The target is a HEPN domain protein with the sequence: MSEIDDLLRKAQRKLGAAKKLLGLEEYEDAISRAYYCIFHASKAALASENSFPKTHEGTLREFGLHFVKEKKLPRELGIIFSDAKSLRETADYALRPVLGSEDAEWIVEAAERFLKSVSEYLKRPS

The starting design is an 80-residue minibinder: MSEEERERENRRRRAIRRFRYLAARAENKEEVRELFDKAVEELMEKLGMSEEEAKELLRKKAEEYDFDEAFEWVKEVARE

The two are predicted to dock like this:
Amino acid sequence: MSEIDDLLRKAQRKLGAAKKLLGLEEYEDAISRAYYCIFHASKAALASENSFPKTHEGTLREFGLHFVKEKKLPRELGIIFSDAKSLRETADYALRPVLGSEDAEWIVEAAERFLKSVSEYLKRPS
Amino acid sequence: MSEEERERENRRRRAIRRFRYLAARAENKEEVRELFDKAVEELMEKLGMSEEEAKELLRKKAEEYDFDEAFEWVKEVARE
Repeated sequence: MSEIDDLLRKAQRKLGAAKKLLGLEEYEDAISRAYYCIFHASKAALASENSFPKTHEGTLREFGLHFVKEKKLPRELGIIFSDAKSLRETADYALRPVLGSEDAEWIVEAAERFLKSVSEYLKRPS
Repeated sequence: MSEEERERENRRRRAIRRFRYLAARAENKEEVRELFDKAVEELMEKLGMSEEEAKELLRKKAEEYDFDEAFEWVKEVARE
């Protein structure tokens, strides 16, 4: 599906941006980009199940129900998505930096793993 | 919020995140028990929590994903 491919390509671009920002020690911006990698990848997966939730919270819940509960994807992806969403919210609301390299490194690695898992799943024959 | 409080919250968040990630990858209940015990110890020793507070925090975080078999094991271990 063209929409699924577009979402996966967008997720990949967000991951690339996150890695560059991490290298520049722009940790909160790297966190934001890595989160959106996960978000777009999750939307690609949900589109394959004809699910199009309207909110970030809805996307997280539907991803858990369709892929984690049904054991279609590894359980840790649900944790990655949930924790990444919380980190992005913290980064967005802070007036001053409160998150550091450890948080940014974790989410960039987590986003890469998330995107790889979703991409491999979506390439499987039905 | 003071810098000390912020650093404590960051350390707590990271400990919980590490535990949840490792527990989600666990293959059996005994592995979860081992991870749970280590997480409780870390919360008590490095973050000043009582044992009861640490166990309850980890149990509550497991309830967020009640469809995940590994976190059902966390809830069982927390009650023991």

The site is largely helical. Target Ile79, Ile80 and Trp106 offer nonpolar surface among the acidic Glu76, Asp83, Glu102 and Asp103, and the binder's arginine-rich first helix lies across them. A binder loop spanning positions 64 to 68 reaches toward target Val68 and Arg75. All structures and effects on binding described here are computed, not measured.

## Round 1

Arg20Lys + Glu64Pro + Tyr65Leu + Phe67Tyr far outperforms the starting design in silico and becomes the template, the design on which further replacements are made. Binder Lys20 keeps the salt bridge to target Asp83. In the binder loop, Leu65 gives up a hydrogen bond but still covers target Gly78, Ile79 and Ser82, while Tyr67 exchanges contact with target Lys69 for target Leu65. Binder Pro64 only grazes the target but may stiffen the loop. The individual contributions cannot be separated.

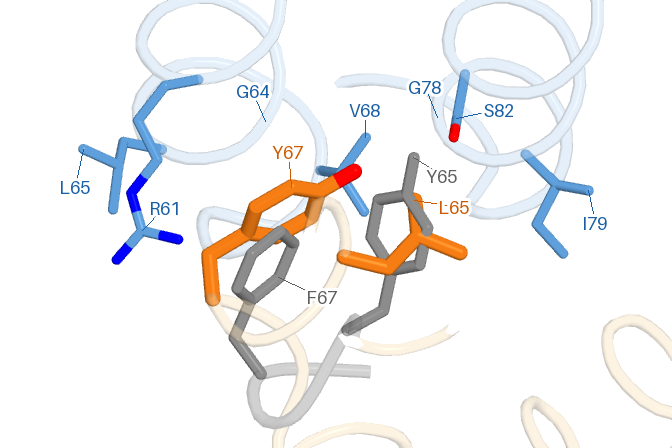
Phe67Tyr and Tyr65Leu beside target Gly64, Val68 and Ile79, with old side chains gray, new ones orange and target residues blue. Throughout, dashed lines are the polar contacts of just the one model drawn; the text counts only contacts that most of the models share.

## Round 2

Asp68Gly ranks far worse than the template. The aspartate pairs with target Arg75, whereas the variant cannot be placed reliably on the target. Glycine offers no side chain for contact and may make the loop too flexible.

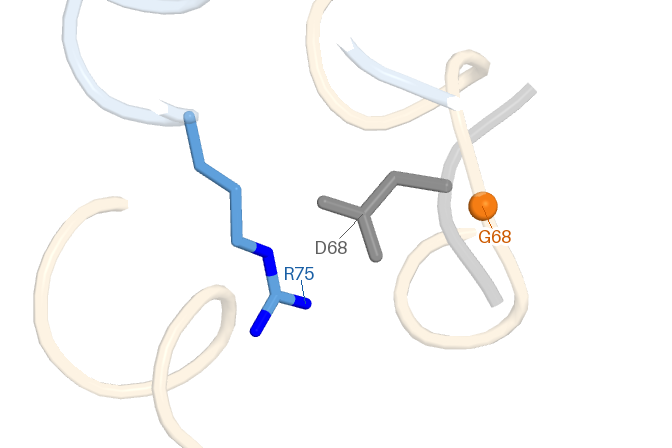
Asp68Gly laid onto the earlier design's pose, near target Arg75.

## Round 3

Arg13Met + Tyr21Leu + Arg25Glu + Val77Leu is a much poorer predicted binder. In the template, Arg13 pairs with target Asp103 and Tyr21 rests on target Glu76 and Ile79. Losing that charge and ring together may be costly, but the variant's position is too uncertain to tell.

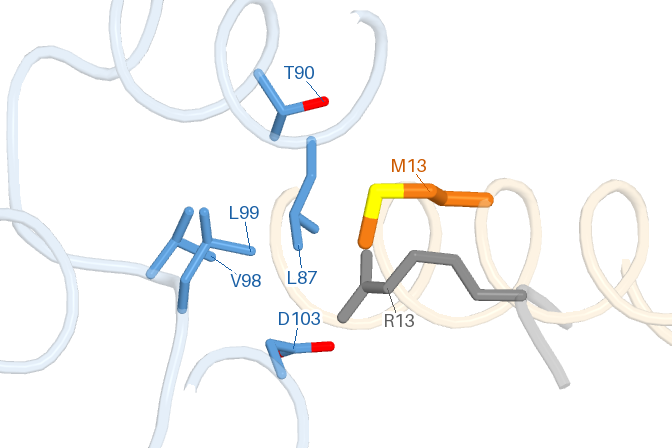
Arg13Met near target Leu87 and Asp103.

## Round 4

With Asn10Val + Arg13Met + Asp68Leu, computed binding goes down. Polar links to target Glu102, Asp103 and Arg75 give way to packing: binder Val10 meets target Val98 and Leu99, Met13 meets target Leu87, and Leu68 meets target Val68 and Arg75. Taken together, the new contacts apparently fail to make up for the old.

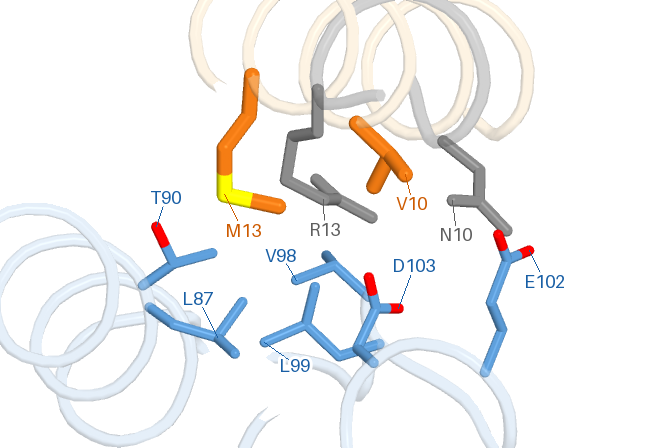
Arg13Met and Asn10Val among target Leu87, Val98, Leu99 and Asp103.

## Round 5

Phe71Leu underperforms badly in silico. Binder Phe71 only brushes target Ile79, yet the variant has no dependable binding position. So slight a contact does not explain the loss; the ring may support the binder's own fold.

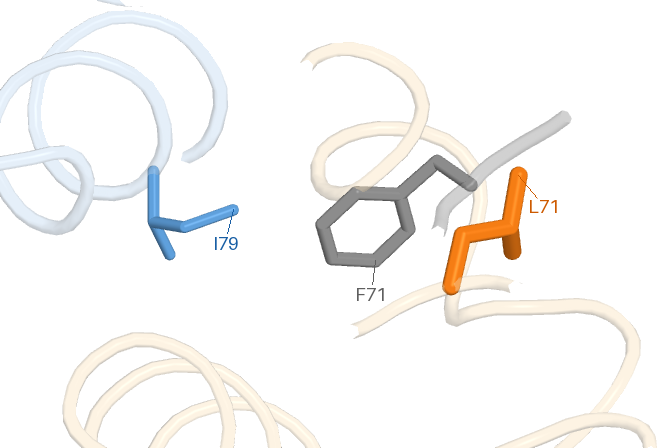
Phe71Leu next to target Ile79.

## Round 6

Asp68Leu alone ranks better and becomes the template. The salt bridge to target Arg75 is traded for nonpolar contact with target Val68, so this position evidently needs no charge. The loss in round 4 therefore probably involves Asn10Val, Arg13Met or both.

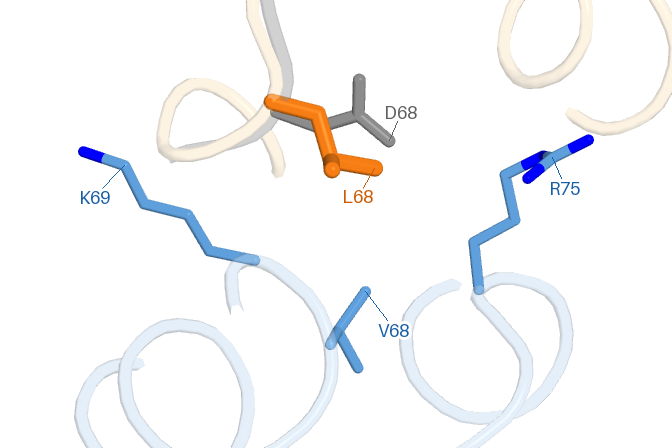
Asp68Leu beside target Val68, Lys69 and Arg75.

## Round 7

Glu9Leu + Asn10Ala + Tyr21Phe is expected to enhance affinity and is carried forward. Binder Phe21 keeps the contacts with target Glu76 and Ile79 and adds target Ile80 and Trp106. Without its hydroxyl, the ring may settle more easily into this nonpolar patch, though the effect is not isolated. Neither Leu9 nor Ala10 of the binder holds a steady contact, and the hydrogen bond from position 10 to target Asp103 is gone.

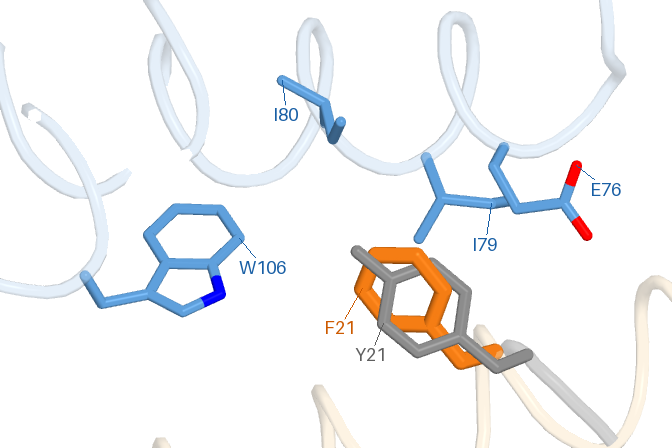
Tyr21Phe among target Glu76, Ile79, Ile80 and Trp106.

## Round 8

Computed binding falls sharply with Arg13Glu + Ala24Ile + Leu68Phe. Binder position 13 loses its salt bridge to target Asp103 and its hydrogen bond to the backbone of target Val98. The glutamate bonds to target Ser86 and Thr90 instead, but sits near target Asp83, where repulsion is plausible. The bulkier binder residues Ile24 and Phe68 retain the earlier contacts, although either could contribute.

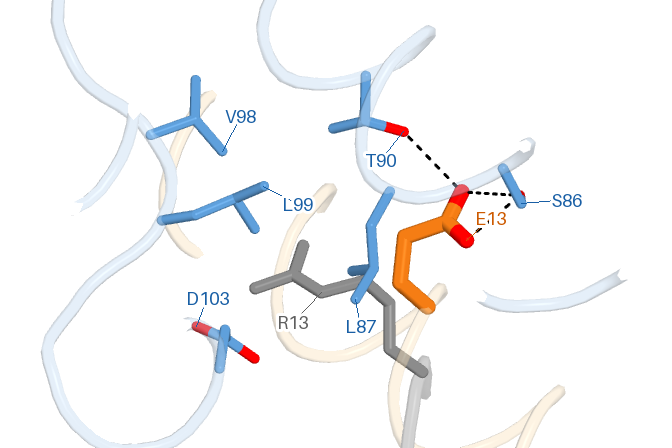
Arg13Glu near target Ser86, Thr90 and Asp103.

## Round 9

Arg13Glu + Lys20Ala + Phe21Ala + Arg25Ala ranks far worse. Besides the charge reversal at binder position 13, the alanines remove salt bridges to target Asp83 and Glu76 and all of the ring's packing around target Ile79. Any of these losses could matter.

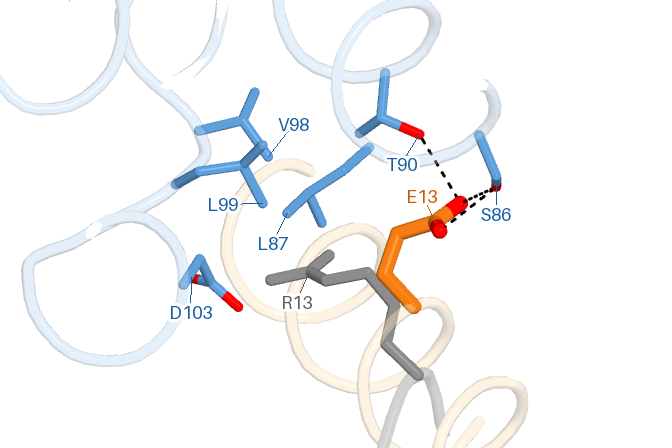
Arg13Glu with target Ser86, Leu87 and Thr90.

## Round 10

Arg14Asp leaves computed binding essentially unchanged, and the template stays. The salt bridge to target Glu102 disappears and the aspartate finds no steady partner, suggesting that this pair contributes little.

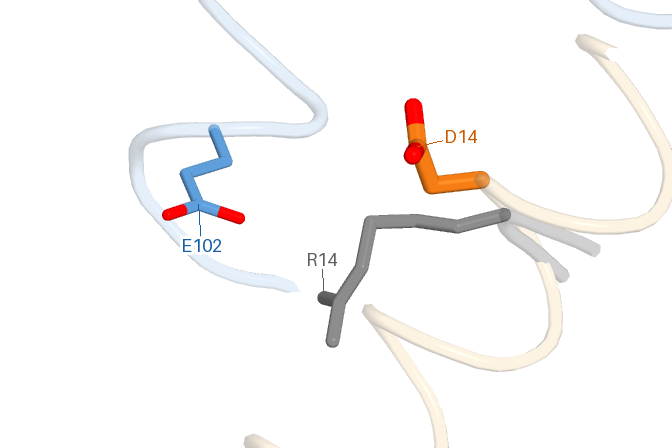
Arg14Asp beside target Glu102.

## Round 11

Arg14Lys + Arg17Tyr + Lys20Arg is expected to reduce affinity greatly. Binder positions 14 and 20 keep their salt bridges. Binder Tyr17 lies against target Ile79 and Trp106 but cannot reproduce the arginine's charge pairing with target Asp83, and binder Phe21 loses target Ile79 and Ile80. The two rings may compete for one patch.

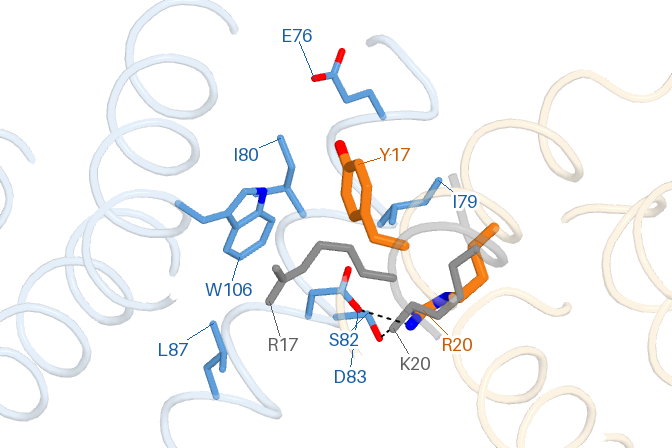
Arg17Tyr and Lys20Arg near target Ile79, Asp83 and Trp106.

## Round 12

Lys20Arg + Phe21Tyr + Leu22Ala + Tyr67Arg is a far poorer predicted binder. Binder Arg67 abandons the tyrosine's contacts with target Gly64, Leu65 and Val68, while binder Tyr21 loses target Ile79 and Trp106. Position 20 keeps its partners and position 22 has none, so weaker packing at the two aromatic positions is a likely cause.

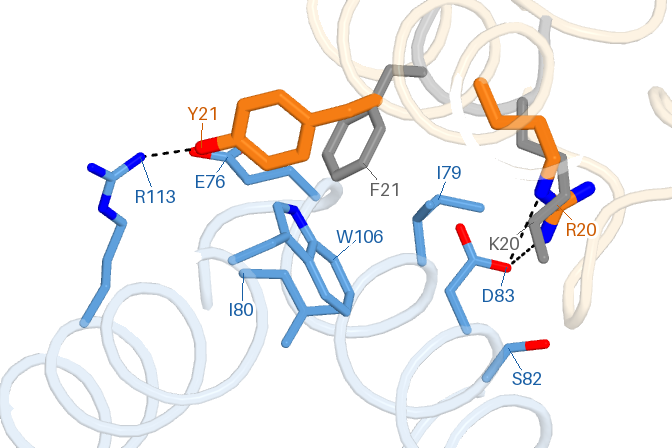
Phe21Tyr and Lys20Arg among target Glu76, Ile79, Asp83 and Trp106.

## Round 13

Ala24Glu underperforms the template by a wide margin in silico. The glutamate gains a salt bridge to target Arg75, but binder Phe21 loses target Ile80 and Trp106, and binder Arg25 no longer pairs with target Glu76. A long, charged side chain here seems to disturb its neighbours more than the new pair can repay.

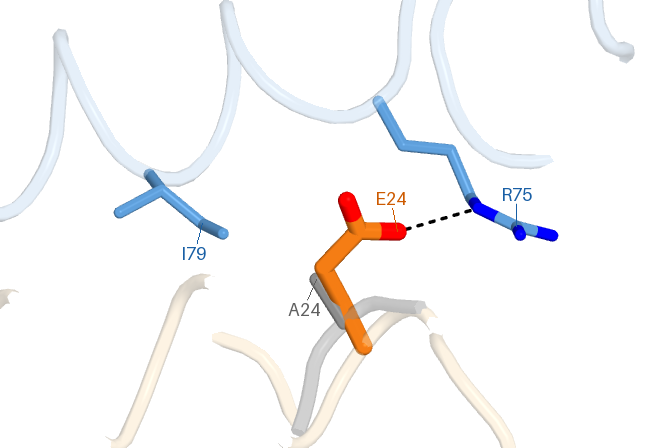
Ala24Glu beside target Arg75 and Ile79.

## Round 14

With Ala24Val, computed binding goes up, and the variant becomes the template. Like alanine, valine touches target Arg75 and Ile79 and hydrogen-bonds to that arginine through the backbone. Its slightly larger nonpolar side chain probably fills the space better. Binder Phe21 loses target Ile80 here too, so that loss alone is unlikely to explain round 13.

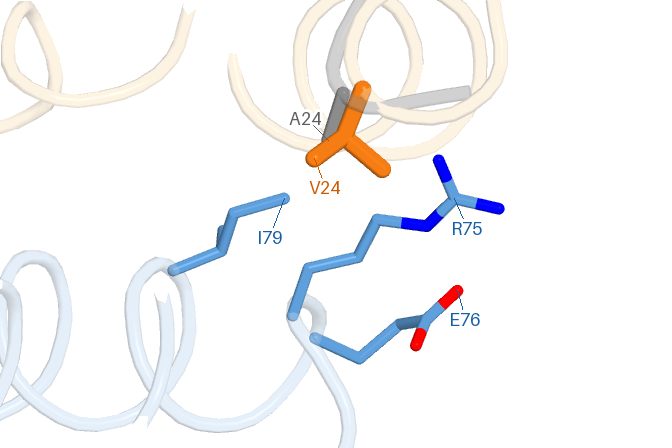
Ala24Val beside target Arg75, Glu76 and Ile79.

## Round 15

Arg11Glu + Arg13Met + Arg25Glu ranks about level with the template and is not kept. Binder Met13 swaps the salt bridge to target Asp103 for packing against target Ser86, Leu87 and Thr90. Binder Glu25 pairs with target Arg75, replacing an arginine that lies near that like charge while pairing with target Glu76. Position 11 stays off the interface. Gains and losses may cancel.

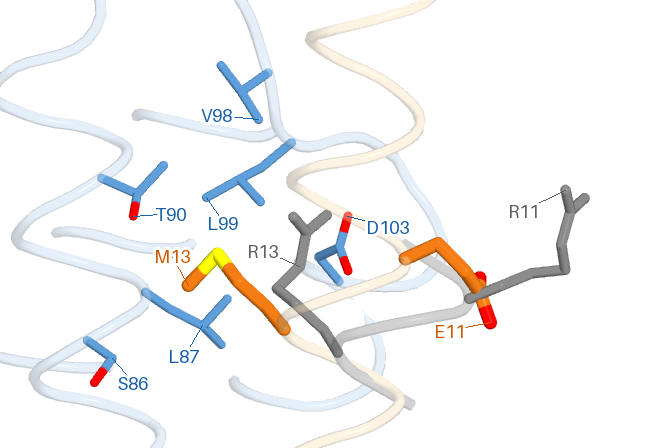
Arg13Met and Arg11Glu, with target Ser86, Leu87, Thr90 and Asp103.

## Round 16

Met1Gln + Arg13Glu + Arg25Gln + Asp66Gln lowers computed binding steeply. The replaced residues give up packing against target Val98 and salt bridges to target Asp103, Glu76 and Arg61, respectively. Binder Glu13 again turns to target Ser86 and Thr90. Every variant carrying it ranks far worse, which suggests a poor match to this acidic surface, although it is never tested alone.

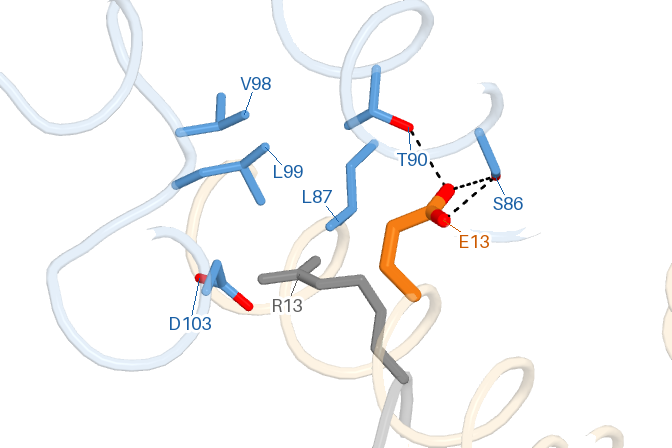
Arg13Glu among target Ser86, Thr90, Val98 and Asp103.

## Round 17

Ala70Gln performs much like the template in silico and is not adopted. The alanine has no steady target contact and the glutamine only skims target Arg75, consistent with a peripheral position.

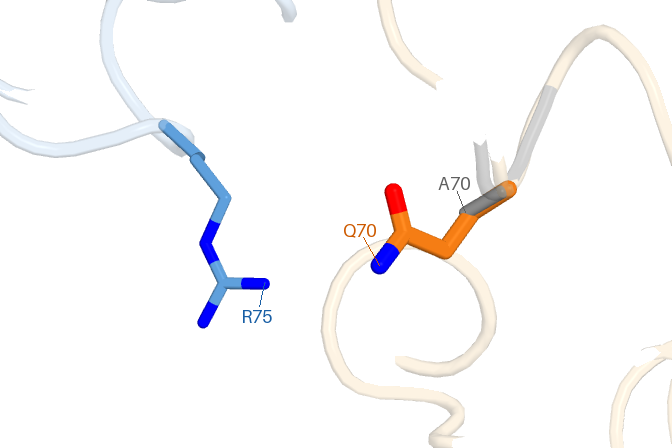
Ala70Gln near target Arg75.

## The final design and the target's preferences

The best design is the template from round 14, a far better predicted binder than the start, with a confidently modelled interface. It carries Glu9Leu + Asn10Ala + Arg20Lys + Tyr21Phe + Ala24Val + Glu64Pro + Tyr65Leu + Phe67Tyr + Asp68Leu.

Its sequence is: MSEEERERLARRRRAIRRFKFLAVRAENKEEVRELFDKAVEELMEKLGMSEEEAKELLRKKAEPLDYLEAFEWVKEVARE

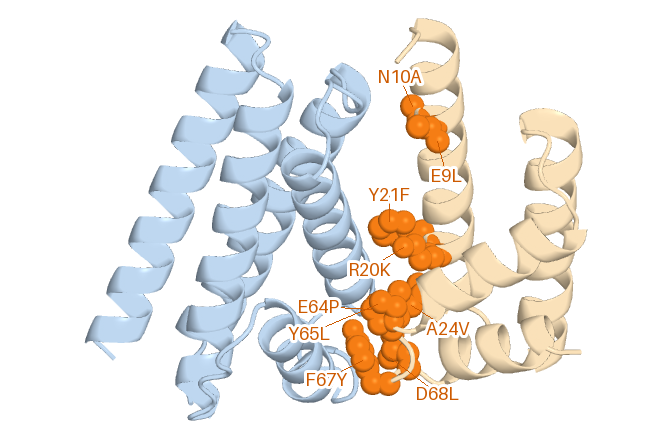
The final complex, with the target pale blue, the binder pale orange and side chains that differ from the start as orange spheres.

The predictions favor nonpolar cover for two patches. Binder Phe21, Val24, Leu65 and Phe71 gather around target Ile79, while binder Tyr67 and Leu68 cover target Val68. Single replacements give the firmest evidence, supporting a compact hydrophobic residue at 24, leucine at 68 and the phenylalanine ring at 71. Support for aromatic residues at 21 and 67 comes only from combined replacements.

They also favor positive charge along the first helix, with binder Arg17 and Lys20 facing target Asp83, and binder Arg13 facing target Asp103, though methionine at 13 is tolerated in one combination. Binder positions 14 and 70 appear more permissive. The choices to avoid are glutamate at 24, glycine at 68, leucine at 71 and probably glutamate at 13. On this surface, an added salt bridge is not expected to help if it unsettles the nonpolar packing.